# Mutating an antibody Fv against a Microcystis HicB-like antitoxin

The target is the HicB-like antitoxin of toxin-antitoxin system domain-containing protein from Microcystis.

Target sequence: MEQQILEYFLSFKYPISIYPEEEGGYTALIPDLDGCITQGETLEEVMINIEEARELWIETVYFSGKKEITMPSKR

Starting Fv, numbered sequentially along each chain: VH: QVQLVQSGAEVKKPGASVKVSCKAFGYTFTDYLIHWVRQAPGQGLEWVGWISPGLDNTNYAQKFQGRVTMTRDTSISTAYMELSRLRSDDTAVYYCAREEEYPRAIGIWGQGTMVTVSS VL: DIQMTQSPSSVSASVGDRVTIACRASESIKRRLNWYQQRPGKAPQLLIYAASNLASGVPSRFSGSGSGTDFTLTINSLQPEDFATYYCQQSRETPWTFGGGTKLEIK

Predicted starting complex, target first:
């Protein structure tokens, strides 16, 4: 039961904002998930890192219950 | 300013129970998981379980299932861990600790409570 | 359960040295690895979360790397206050498990 509900939220697909950094590397964030941000040296790395950050954000909110898990924006 | 303050040391005989308290200060108690971690004298760290004070649900390491109960009283921002049927190898410092804001990591630790189990 | 193996179990080094501590998981934990510092007589303190992110207030001489099963903690330019025991810990699945610790002694 609990695992099934968590997997539902983990299945959500969010828009991702990616910013090249002047010093090299990338910053990625998920605007719909406040505070979900990461960095990476390459685009491939930052995409892996932001996926992990999405999972961590969702798990933290899911287990704490401190707020509702924000639905992905349609845009 | 954020801190967790635990109850004092306990000495128990085998077969008894102990209940350790953990009072939270400086943050919204119901927003963060509380973990319990123990450390036997001179040994490493062992995870016991967690409680979500907001949802009042728990997750225990299988090793402690059936002997541990984690509860909370949100009116006084206090979490509790009760361990029953104590044996000598339960002698340890028991820490409560708060999970961080967003990553699954333990950032704020209480001072620890020594529980000694001796015949 | 996921087993966490740390090496070395102890290390002795001088102020200014670079020290590297290894941690290996028995199966992939992705980047769900945390590092803690425990000074004698004190509770542990979070140093690094999600393999490589410094916790708030942690000096930049600390760094973490790795993913999957192999992870390292590096302390650049060792300071006297770094005398402590260091633990890795996985948060991929319950029960959360810790490495056996690495005691760092300053010569």
């Amino acid at each position: 039961m609990e695992q099934q509900i968590l997997e539902y939220f983990l299945s959500f697909k969010y828009p991702i904002s990616i910013y090249p950094e002047e010093e090299g590397g990338y910053t990625a964030l998920i605007p719909d998930l406040d505070g979900c941000i990461t960095q990476g040296e390459t685009l491939e790395e930052v995409m892996i890192n932001i996926e992990e950050a999405r999972e961590l954000w969702i798990e933290t909110v899911y287990f704490s219950g401190k707020k509702e898990i924000t639905m992905p924006s349609k845009r | 300013q954020v801190q967790l303050v635990q109850s004092g040391a306990e000495v128990k005989k085998p077969g008894a129970s102990v209940k350790v308290s953990c009072k939270a200060f400086g943050y919204t108690f119901t927003d963060y998981l509380i973990h319990w971690v123990r450390q036997a004298p001179g040994q490493g760290l062992e995870w016991v379980g967690w409680i979500s004070p907001g949802l009042d649900n728990t997750n225990y390491a299988q090793k402690f299932q059936g002997r541990v109960t984690m509860t909370r009283d949100t009116s006084i921002s206090t979490a509790y861990m009760e361990l029953s049927r104590l044996r000598s190898d339960d002698t340890a410092v028991y820490y409560c600790a708060r999970e961080e804001e967003y990553p699954r990591a333990i950032g704020i630790w209480g001072q620890g409570t020594m529980v000694t189990v001796s015949s | 359960d996921i087993q966490m193996t740390q090496s070395p179990s102890s290390v002795s080094a001088s102020v200014g040295d670079r020290v590297t501590i290894a941690c290996r998981a028995s199966e992939s934990i992705k980047r769900r690895l945390n590092w803690y510092q425990q000074r004698p007589g004190k509770a542990p303190q979070l140093l690094i979360y999600a393999a490589s992110n410094l916790a708030s207030g942690v000096p930049s001489r600390f760094s973490g790397s790795g993913s999957g099963t192999d992870f390292t903690l590096t302390i650049n330019s060792l300071q006297p206050e770094d005398f402590a025991t260091y633990y890795c810990q996985q948060s991929r699945e319950t029960p959360w498990t810790f490495g056996g610790g690495t005691k760092l002694e300053i010569k």

Every structure and binding effect described here is predicted by computation, and none has been measured in a laboratory.

## Heavy-chain D56G

The first candidate puts glycine in place of heavy-chain Asp56, a CDR-H2 residue with no persistent target contact. The predicted effect is strongly negative, so the starting design remains the baseline.

The model can no longer place the antibody on the target with confidence. Contacts do not explain this, but glycine may loosen the loop carrying heavy-chain Ser52 and Leu55, which both meet the target.

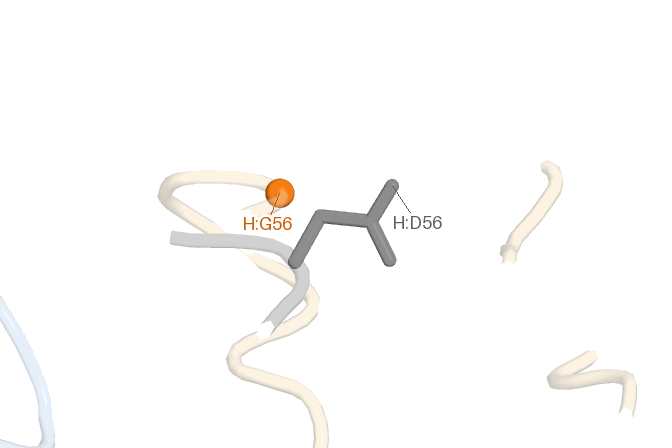
Heavy-chain D56G, with the old side chain gray and the new residue orange; target residues, blue in these close-ups, are too distant to appear here. In every panel, a dashed line is a polar contact in that particular model; the discussion ignores those that don't recur across predictions.

## Light-chain S91N

Light-chain Ser91, in CDR-L3, also lacks a steady partner on the target, and here it becomes asparagine. Predicted binding is about the same, and the baseline stays.

Asn91 grazes target Leu56, while light-chain Arg32 loses its salt bridge to target Glu52. Either these changes offset each other or neither matters much.

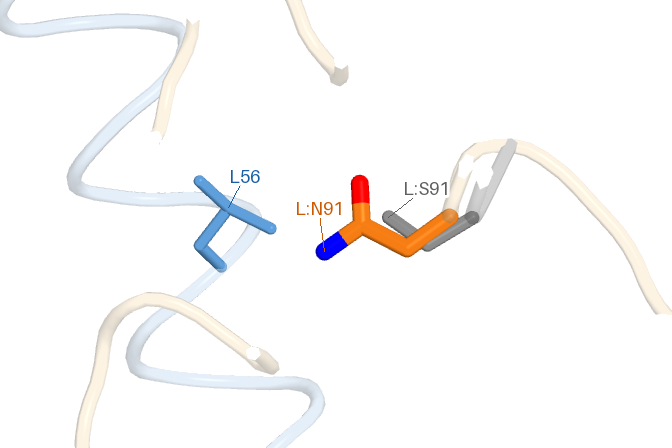
Light-chain S91N beside target Leu56.

## Heavy-chain W50F and L55V

Two CDR-H2 side chains shrink together: heavy-chain Trp50, which rests against target Phe63, becomes phenylalanine, and heavy-chain Leu55, which lies over target Ser64 and Gly65, becomes valine. This candidate is predicted to bind worse and is dropped.

No reliable bound arrangement emerges. Both replacements are hydrophobic, but they may be too small to cover the end of the target helix. Their separate effects are unknown.

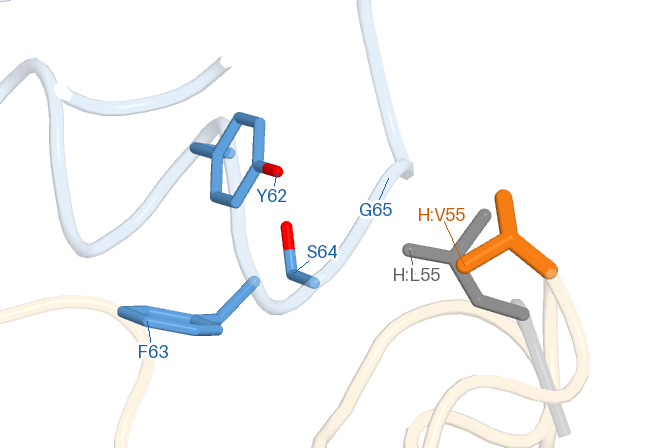
Heavy-chain L55V with target Tyr62, Phe63, Ser64 and Gly65.

## Light-chain L33V and A55L

Light-chain Leu33 in CDR-L1 becomes valine, and light-chain Ala55 in CDR-L2 becomes leucine. Neither original residue consistently touches the target. By the model, this candidate is more likely to bind, and it becomes the baseline.

The new side chains make no steady target contact either, and the gains appear in CDR-H3. Heavy-chain Tyr102 now leans on target Lys66 and hydrogen-bonds to target Lys67, while heavy-chain Arg104 meets target Thr60. Repacking within the Fv may reposition that loop, though neither mutation can be credited alone.

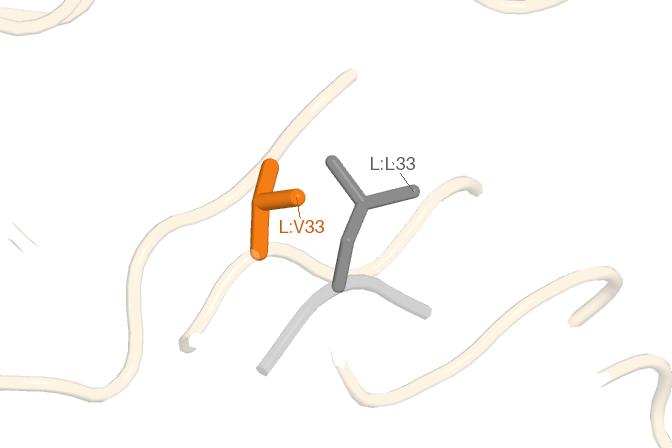
Light-chain L33V, with no target residue near enough to draw.

## Heavy-chain P103F

Heavy-chain Pro103, in CDR-H3, only brushes target Leu56. With phenylalanine in its place the predicted effect is positive, and the mutation is carried forward.

Phe103 makes only glancing contact with target Leu56 and Thr60. Meanwhile, heavy-chain Leu33 loses its packing against target Ser64, as does heavy-chain Arg104 against target Thr60. Since the contacts do not account for the gain, it may come from lifting proline's constraint on the backbone.

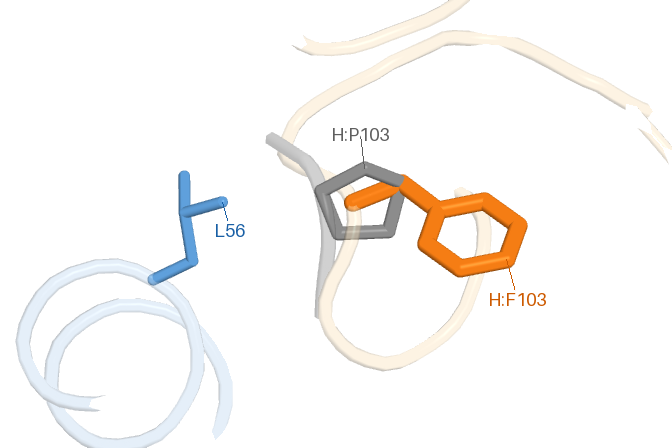
Heavy-chain P103F near target Leu56.

## Heavy-chain L33V and light-chain K30R

Valine replaces heavy-chain Leu33, which sits against target Phe63 from CDR-H1, and arginine replaces light-chain Lys30, the CDR-L1 salt-bridge partner of target Glu55. The candidate is predicted to bind far worse, and neither mutation is kept.

Val33 still touches target Phe63 and Arg30 still pairs with target Glu55, so no lost contact explains the drop. The shorter, branched valine or the bulkier arginine may fit less well, however conservative each exchange looks.

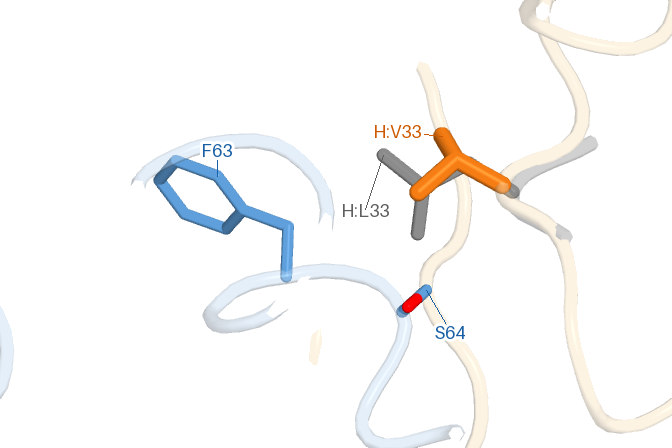
Heavy-chain L33V with target Phe63 and Ser64.

## Heavy-chain F103Y

This mutation adds a hydroxyl to heavy-chain Phe103, which lightly touches target Leu56 and Thr60. The predicted effect is neutral, and the baseline keeps phenylalanine.

Tyrosine makes the same faint contacts, suggesting that its hydroxyl finds neither a partner nor an obstacle.

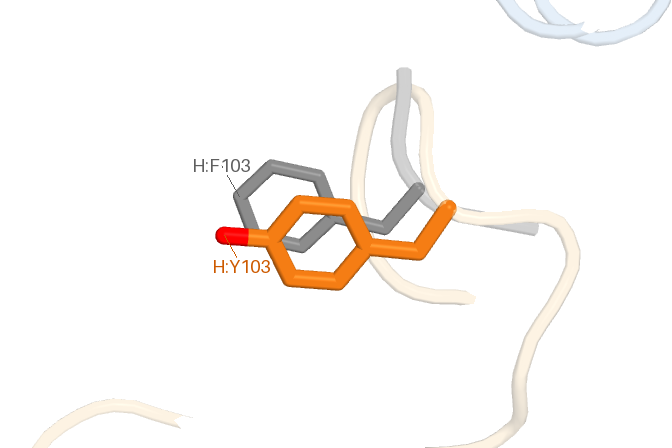
Heavy-chain F103Y, with no target residue within drawing distance.

## Light-chain R31Q

In the baseline, light-chain Arg31 of CDR-L1 lies against target Glu52 and forms a salt bridge with it. Changing it to glutamine leaves the antibody about as likely to bind, by the model, and arginine is retained.

Gln31 merely skims target Ile48, Asn49 and Glu52. However, light-chain Arg32 now packs against Glu52 and pairs with its charge, so the neighbour probably compensates.

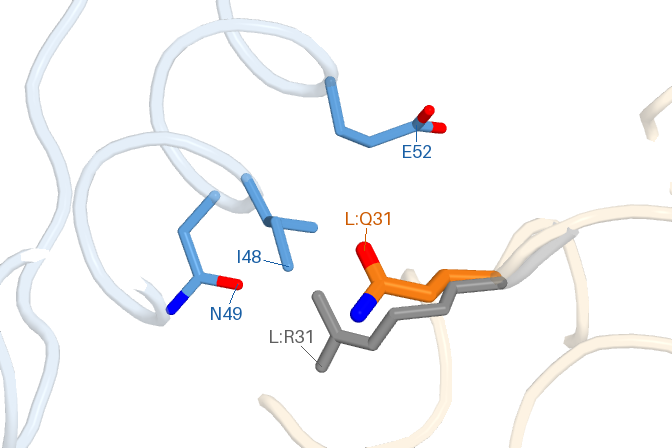
Light-chain R31Q with target Ile48, Asn49 and Glu52.

## Heavy-chain R104N and light-chain R32N

Two arginines become asparagine. Heavy-chain Arg104, in CDR-H3, lies against target Leu56 and Phe63 and forms a salt bridge with target Glu59. Light-chain Arg32, in CDR-L1, touches the same leucine and pairs with target Glu55 and Glu59. The predicted effect is large and negative, so both arginines stay.

The model finds no convincing complex. Asparagine is short and neutral, and presumably can neither balance the acidic helix face nor cover its hydrophobic residues. How the loss divides between the two mutations is unresolved.

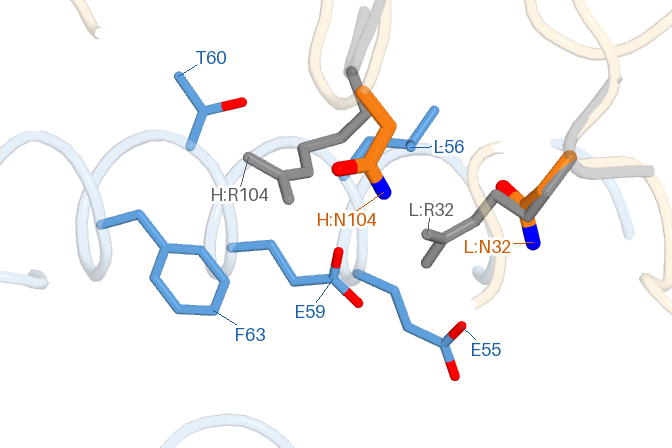
Heavy-chain R104N and light-chain R32N, overlaid on the baseline pose, with target Glu55, Leu56, Glu59, Thr60 and Phe63.

## Heavy-chain Y102G

Heavy-chain Tyr102, in CDR-H3, nestles against target Trp57 and Thr60, and hydrogen-bonds to target Lys67 and, through its backbone, to Thr60. With glycine here the antibody is predicted to bind worse, and the baseline stands.

Only the backbone hydrogen bond survives at this position. Heavy-chain Glu101 picks up packing with target Thr60 and a salt bridge to target Lys67, but this apparently cannot make up for the missing ring and hydroxyl.

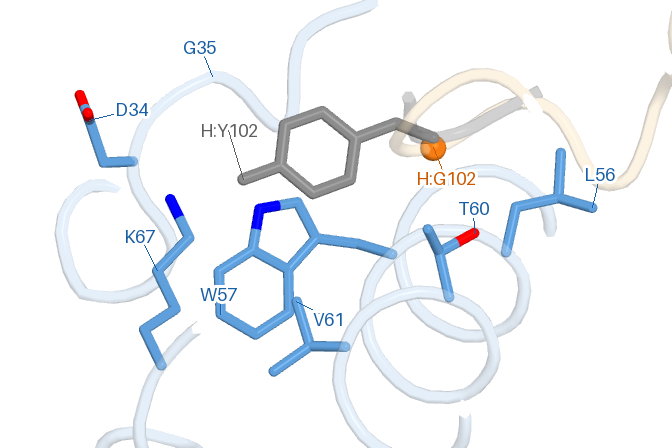
Heavy-chain Y102G among target residues including Trp57, Thr60 and Lys67.

## Heavy-chain Y102I and R104Y

Isoleucine replaces heavy-chain Tyr102, the partner of target Trp57, Thr60 and Lys67, while tyrosine replaces heavy-chain Arg104, the partner of target Leu56, Glu59 and Phe63. By the model, binding becomes much less likely, and the candidate is set aside.

Its placement is too uncertain for contacts to be read. Plausibly, isoleucine cannot mimic the phenol, and tyrosine offers no charge to target Glu59, but neither effect is isolated.

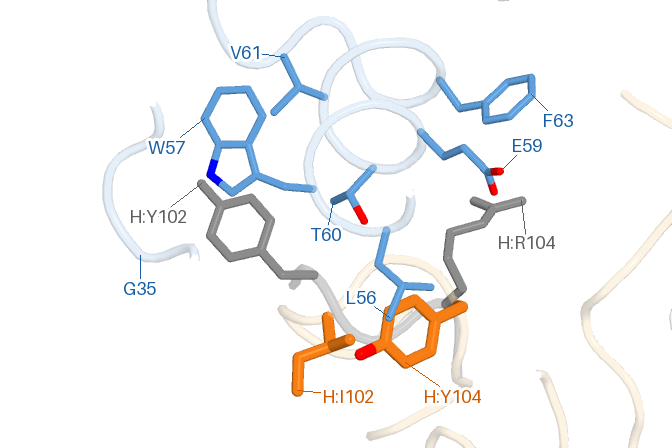
Heavy-chain Y102I and R104Y, overlaid on the baseline pose, with target residues including Leu56, Trp57, Glu59 and Phe63.

## Heavy-chain Y102L

Here heavy-chain Tyr102 alone changes, putting leucine where the ring meets target Trp57 and Thr60. The predicted effect is negative, and tyrosine stays.

Leu102 keeps that packing and also reaches target Gly35, but the hydrogen bonds to target Thr60 and Lys67 are gone. Taken with the glycine result, this suggests that the site needs both bulk and polar contacts.

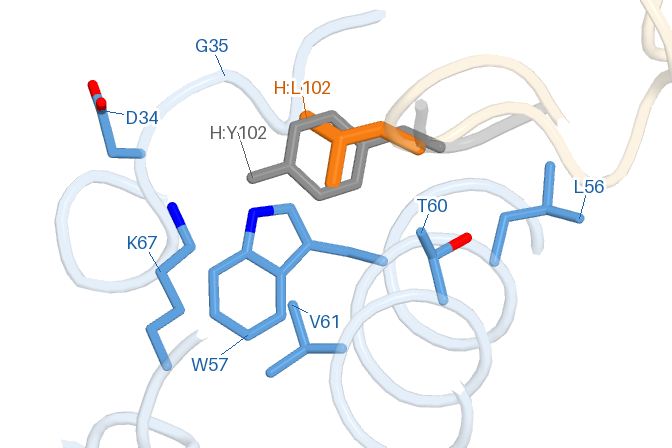
Heavy-chain Y102L among target residues including Gly35, Trp57, Thr60 and Lys67.

## Heavy-chain E99Q

Heavy-chain Glu99, in CDR-H3, has only marginal contact with target Thr60, and glutamine keeps its shape while removing its charge. This candidate is predicted to bind much worse and is not adopted.

Gln99 still grazes target Thr60, but heavy-chain Tyr102 loses its packing and backbone hydrogen bond there and gains contact with target Val61. The carboxylate may therefore help hold CDR-H3 in position.

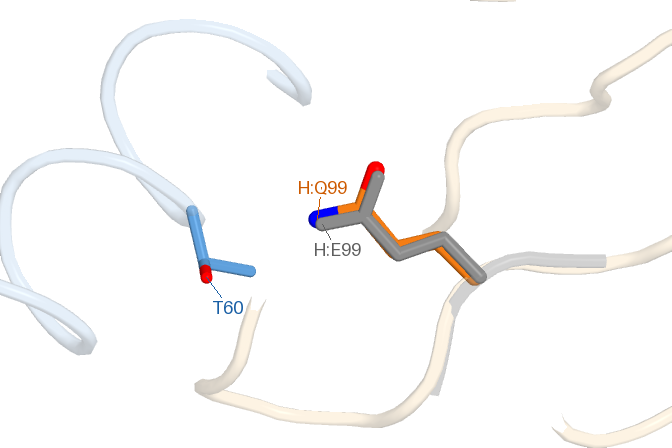
Heavy-chain E99Q near target Thr60.

## Heavy-chain F103T

Heavy-chain Phe103, in light contact with target Leu56 and Thr60, becomes the smaller, polar threonine. The antibody is predicted to bind better, making this the new baseline.

Thr103 touches those residues just as faintly, but heavy-chain Tyr102 gains a hydrogen bond to target Trp57. With threonine ahead of both aromatics, and phenylalanine ahead of proline, this position probably acts through loop conformation and has no need of a ring.

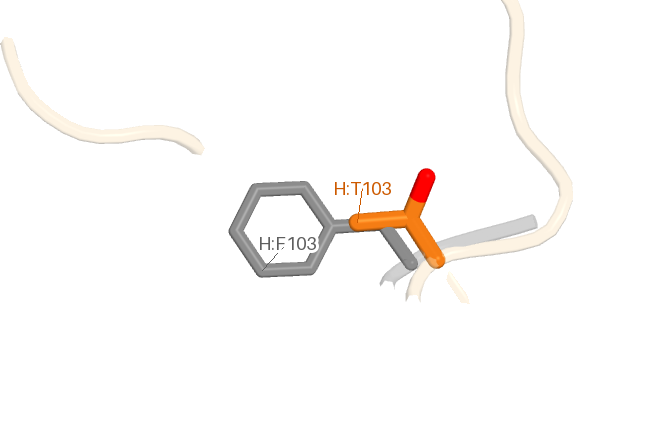
Heavy-chain F103T, with no target residue close enough to show.

## Heavy-chain S52I and E99V

Heavy-chain Ser52, in CDR-H2, hydrogen-bonds to the backbone of target Phe63 and Ser64, and heavy-chain Glu99 just reaches target Thr60. They become isoleucine and valine, respectively. The predicted effect is sharply negative, leaving the baseline unchanged.

The model settles on no dependable binding mode. Isoleucine lacks serine's hydroxyl, and valine removes a charge that already seems important from E99Q. The change at position 99 could be enough, so the cost of S52I itself is uncertain.

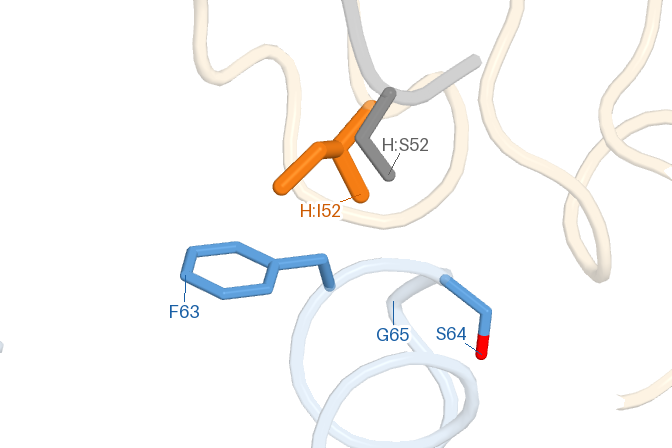
Heavy-chain S52I with target Phe63, Ser64 and Gly65.

## Light-chain A50R

Light-chain Ala50, in CDR-L2, scarcely reaches target Glu52 and Leu56. Arginine at this position makes binding less likely, by the model, so alanine is kept.

Arg50 packs against both residues and forms a salt bridge with Glu52, and heavy-chain Tyr102 gains contact with target Lys66. Yet light-chain Lys30 loses its salt bridge to target Glu55. Another long cation may crowd or repel the basic residues of CDR-L1.

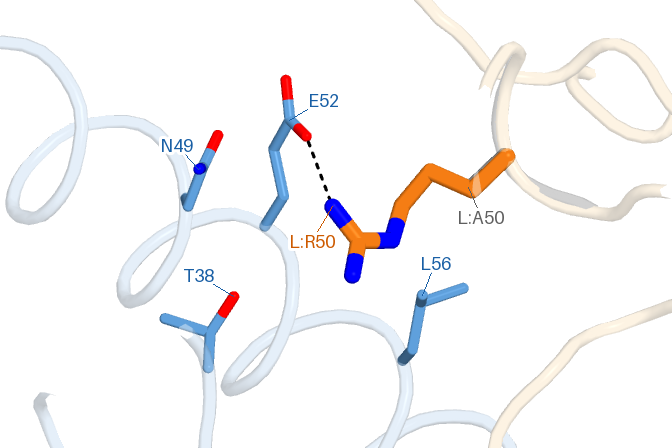
Light-chain A50R with target Thr38, Asn49, Glu52 and Leu56.

## The final design: light-chain L33V and A55L, heavy-chain P103T

The best design combines light-chain L33V and A55L with heavy-chain Thr103, reached by way of phenylalanine. It is predicted to bind far better than the starting Fv, and its interface is modelled with confidence.

Final sequence: VH: QVQLVQSGAEVKKPGASVKVSCKAFGYTFTDYLIHWVRQAPGQGLEWVGWISPGLDNTNYAQKFQGRVTMTRDTSISTAYMELSRLRSDDTAVYYCAREEEYTRAIGIWGQGTMVTVSS VL: DIQMTQSPSSVSASVGDRVTIACRASESIKRRVNWYQQRPGKAPQLLIYAASNLLSGVPSRFSGSGSGTDFTLTINSLQPEDFATYYCQQSRETPWTFGGGTKLEIK

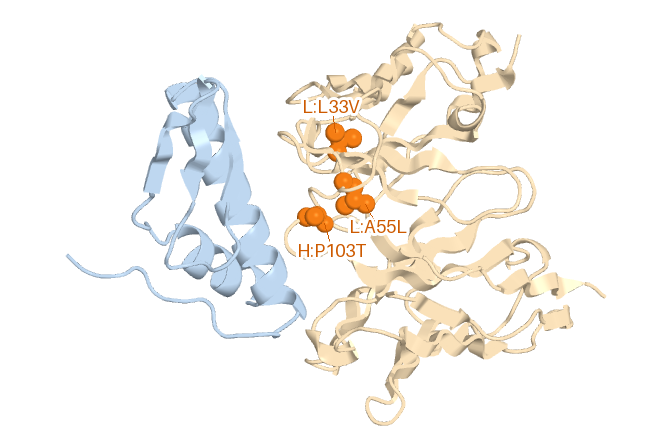
The final complex, with the target pale blue, the antibody pale orange and the side chains that differ from the start as orange spheres.

## What this target wants from a binder

The predictions favor long, positively charged side chains facing target Glu52, Glu55 and Glu59. Light-chain Lys30, Arg31 and Arg32 and heavy-chain Arg104 supply them, and the last two also cover target Leu56. Light-chain position 31 tolerates glutamine, but neutralizing Arg32 and Arg104 together is disfavored, as is adding arginine at light-chain position 50.

Around target Phe63, Ser64 and Gly65, the favored arrangement is large hydrophobic residues at heavy-chain positions 33, 50 and 55, with a small hydrogen-bonding serine at 52, although this evidence comes from paired mutations. Heavy-chain Asp31 and Glu101 provide acidic neighbours for target Lys66, but remain untested. At heavy-chain position 102, the model prefers tyrosine, which combines packing and hydrogen bonding across target Trp57, Thr60 and Lys67.

The retained mutations all lie where the antibody has little or no target contact, and probably work by positioning CDR-H3. The predictions thus favor keeping the main contact residues, supporting them with heavy-chain Thr103 and the light-chain Val33 and Leu55 pair, and avoiding glycine at heavy-chain position 56 or loss of the charge at heavy-chain Glu99.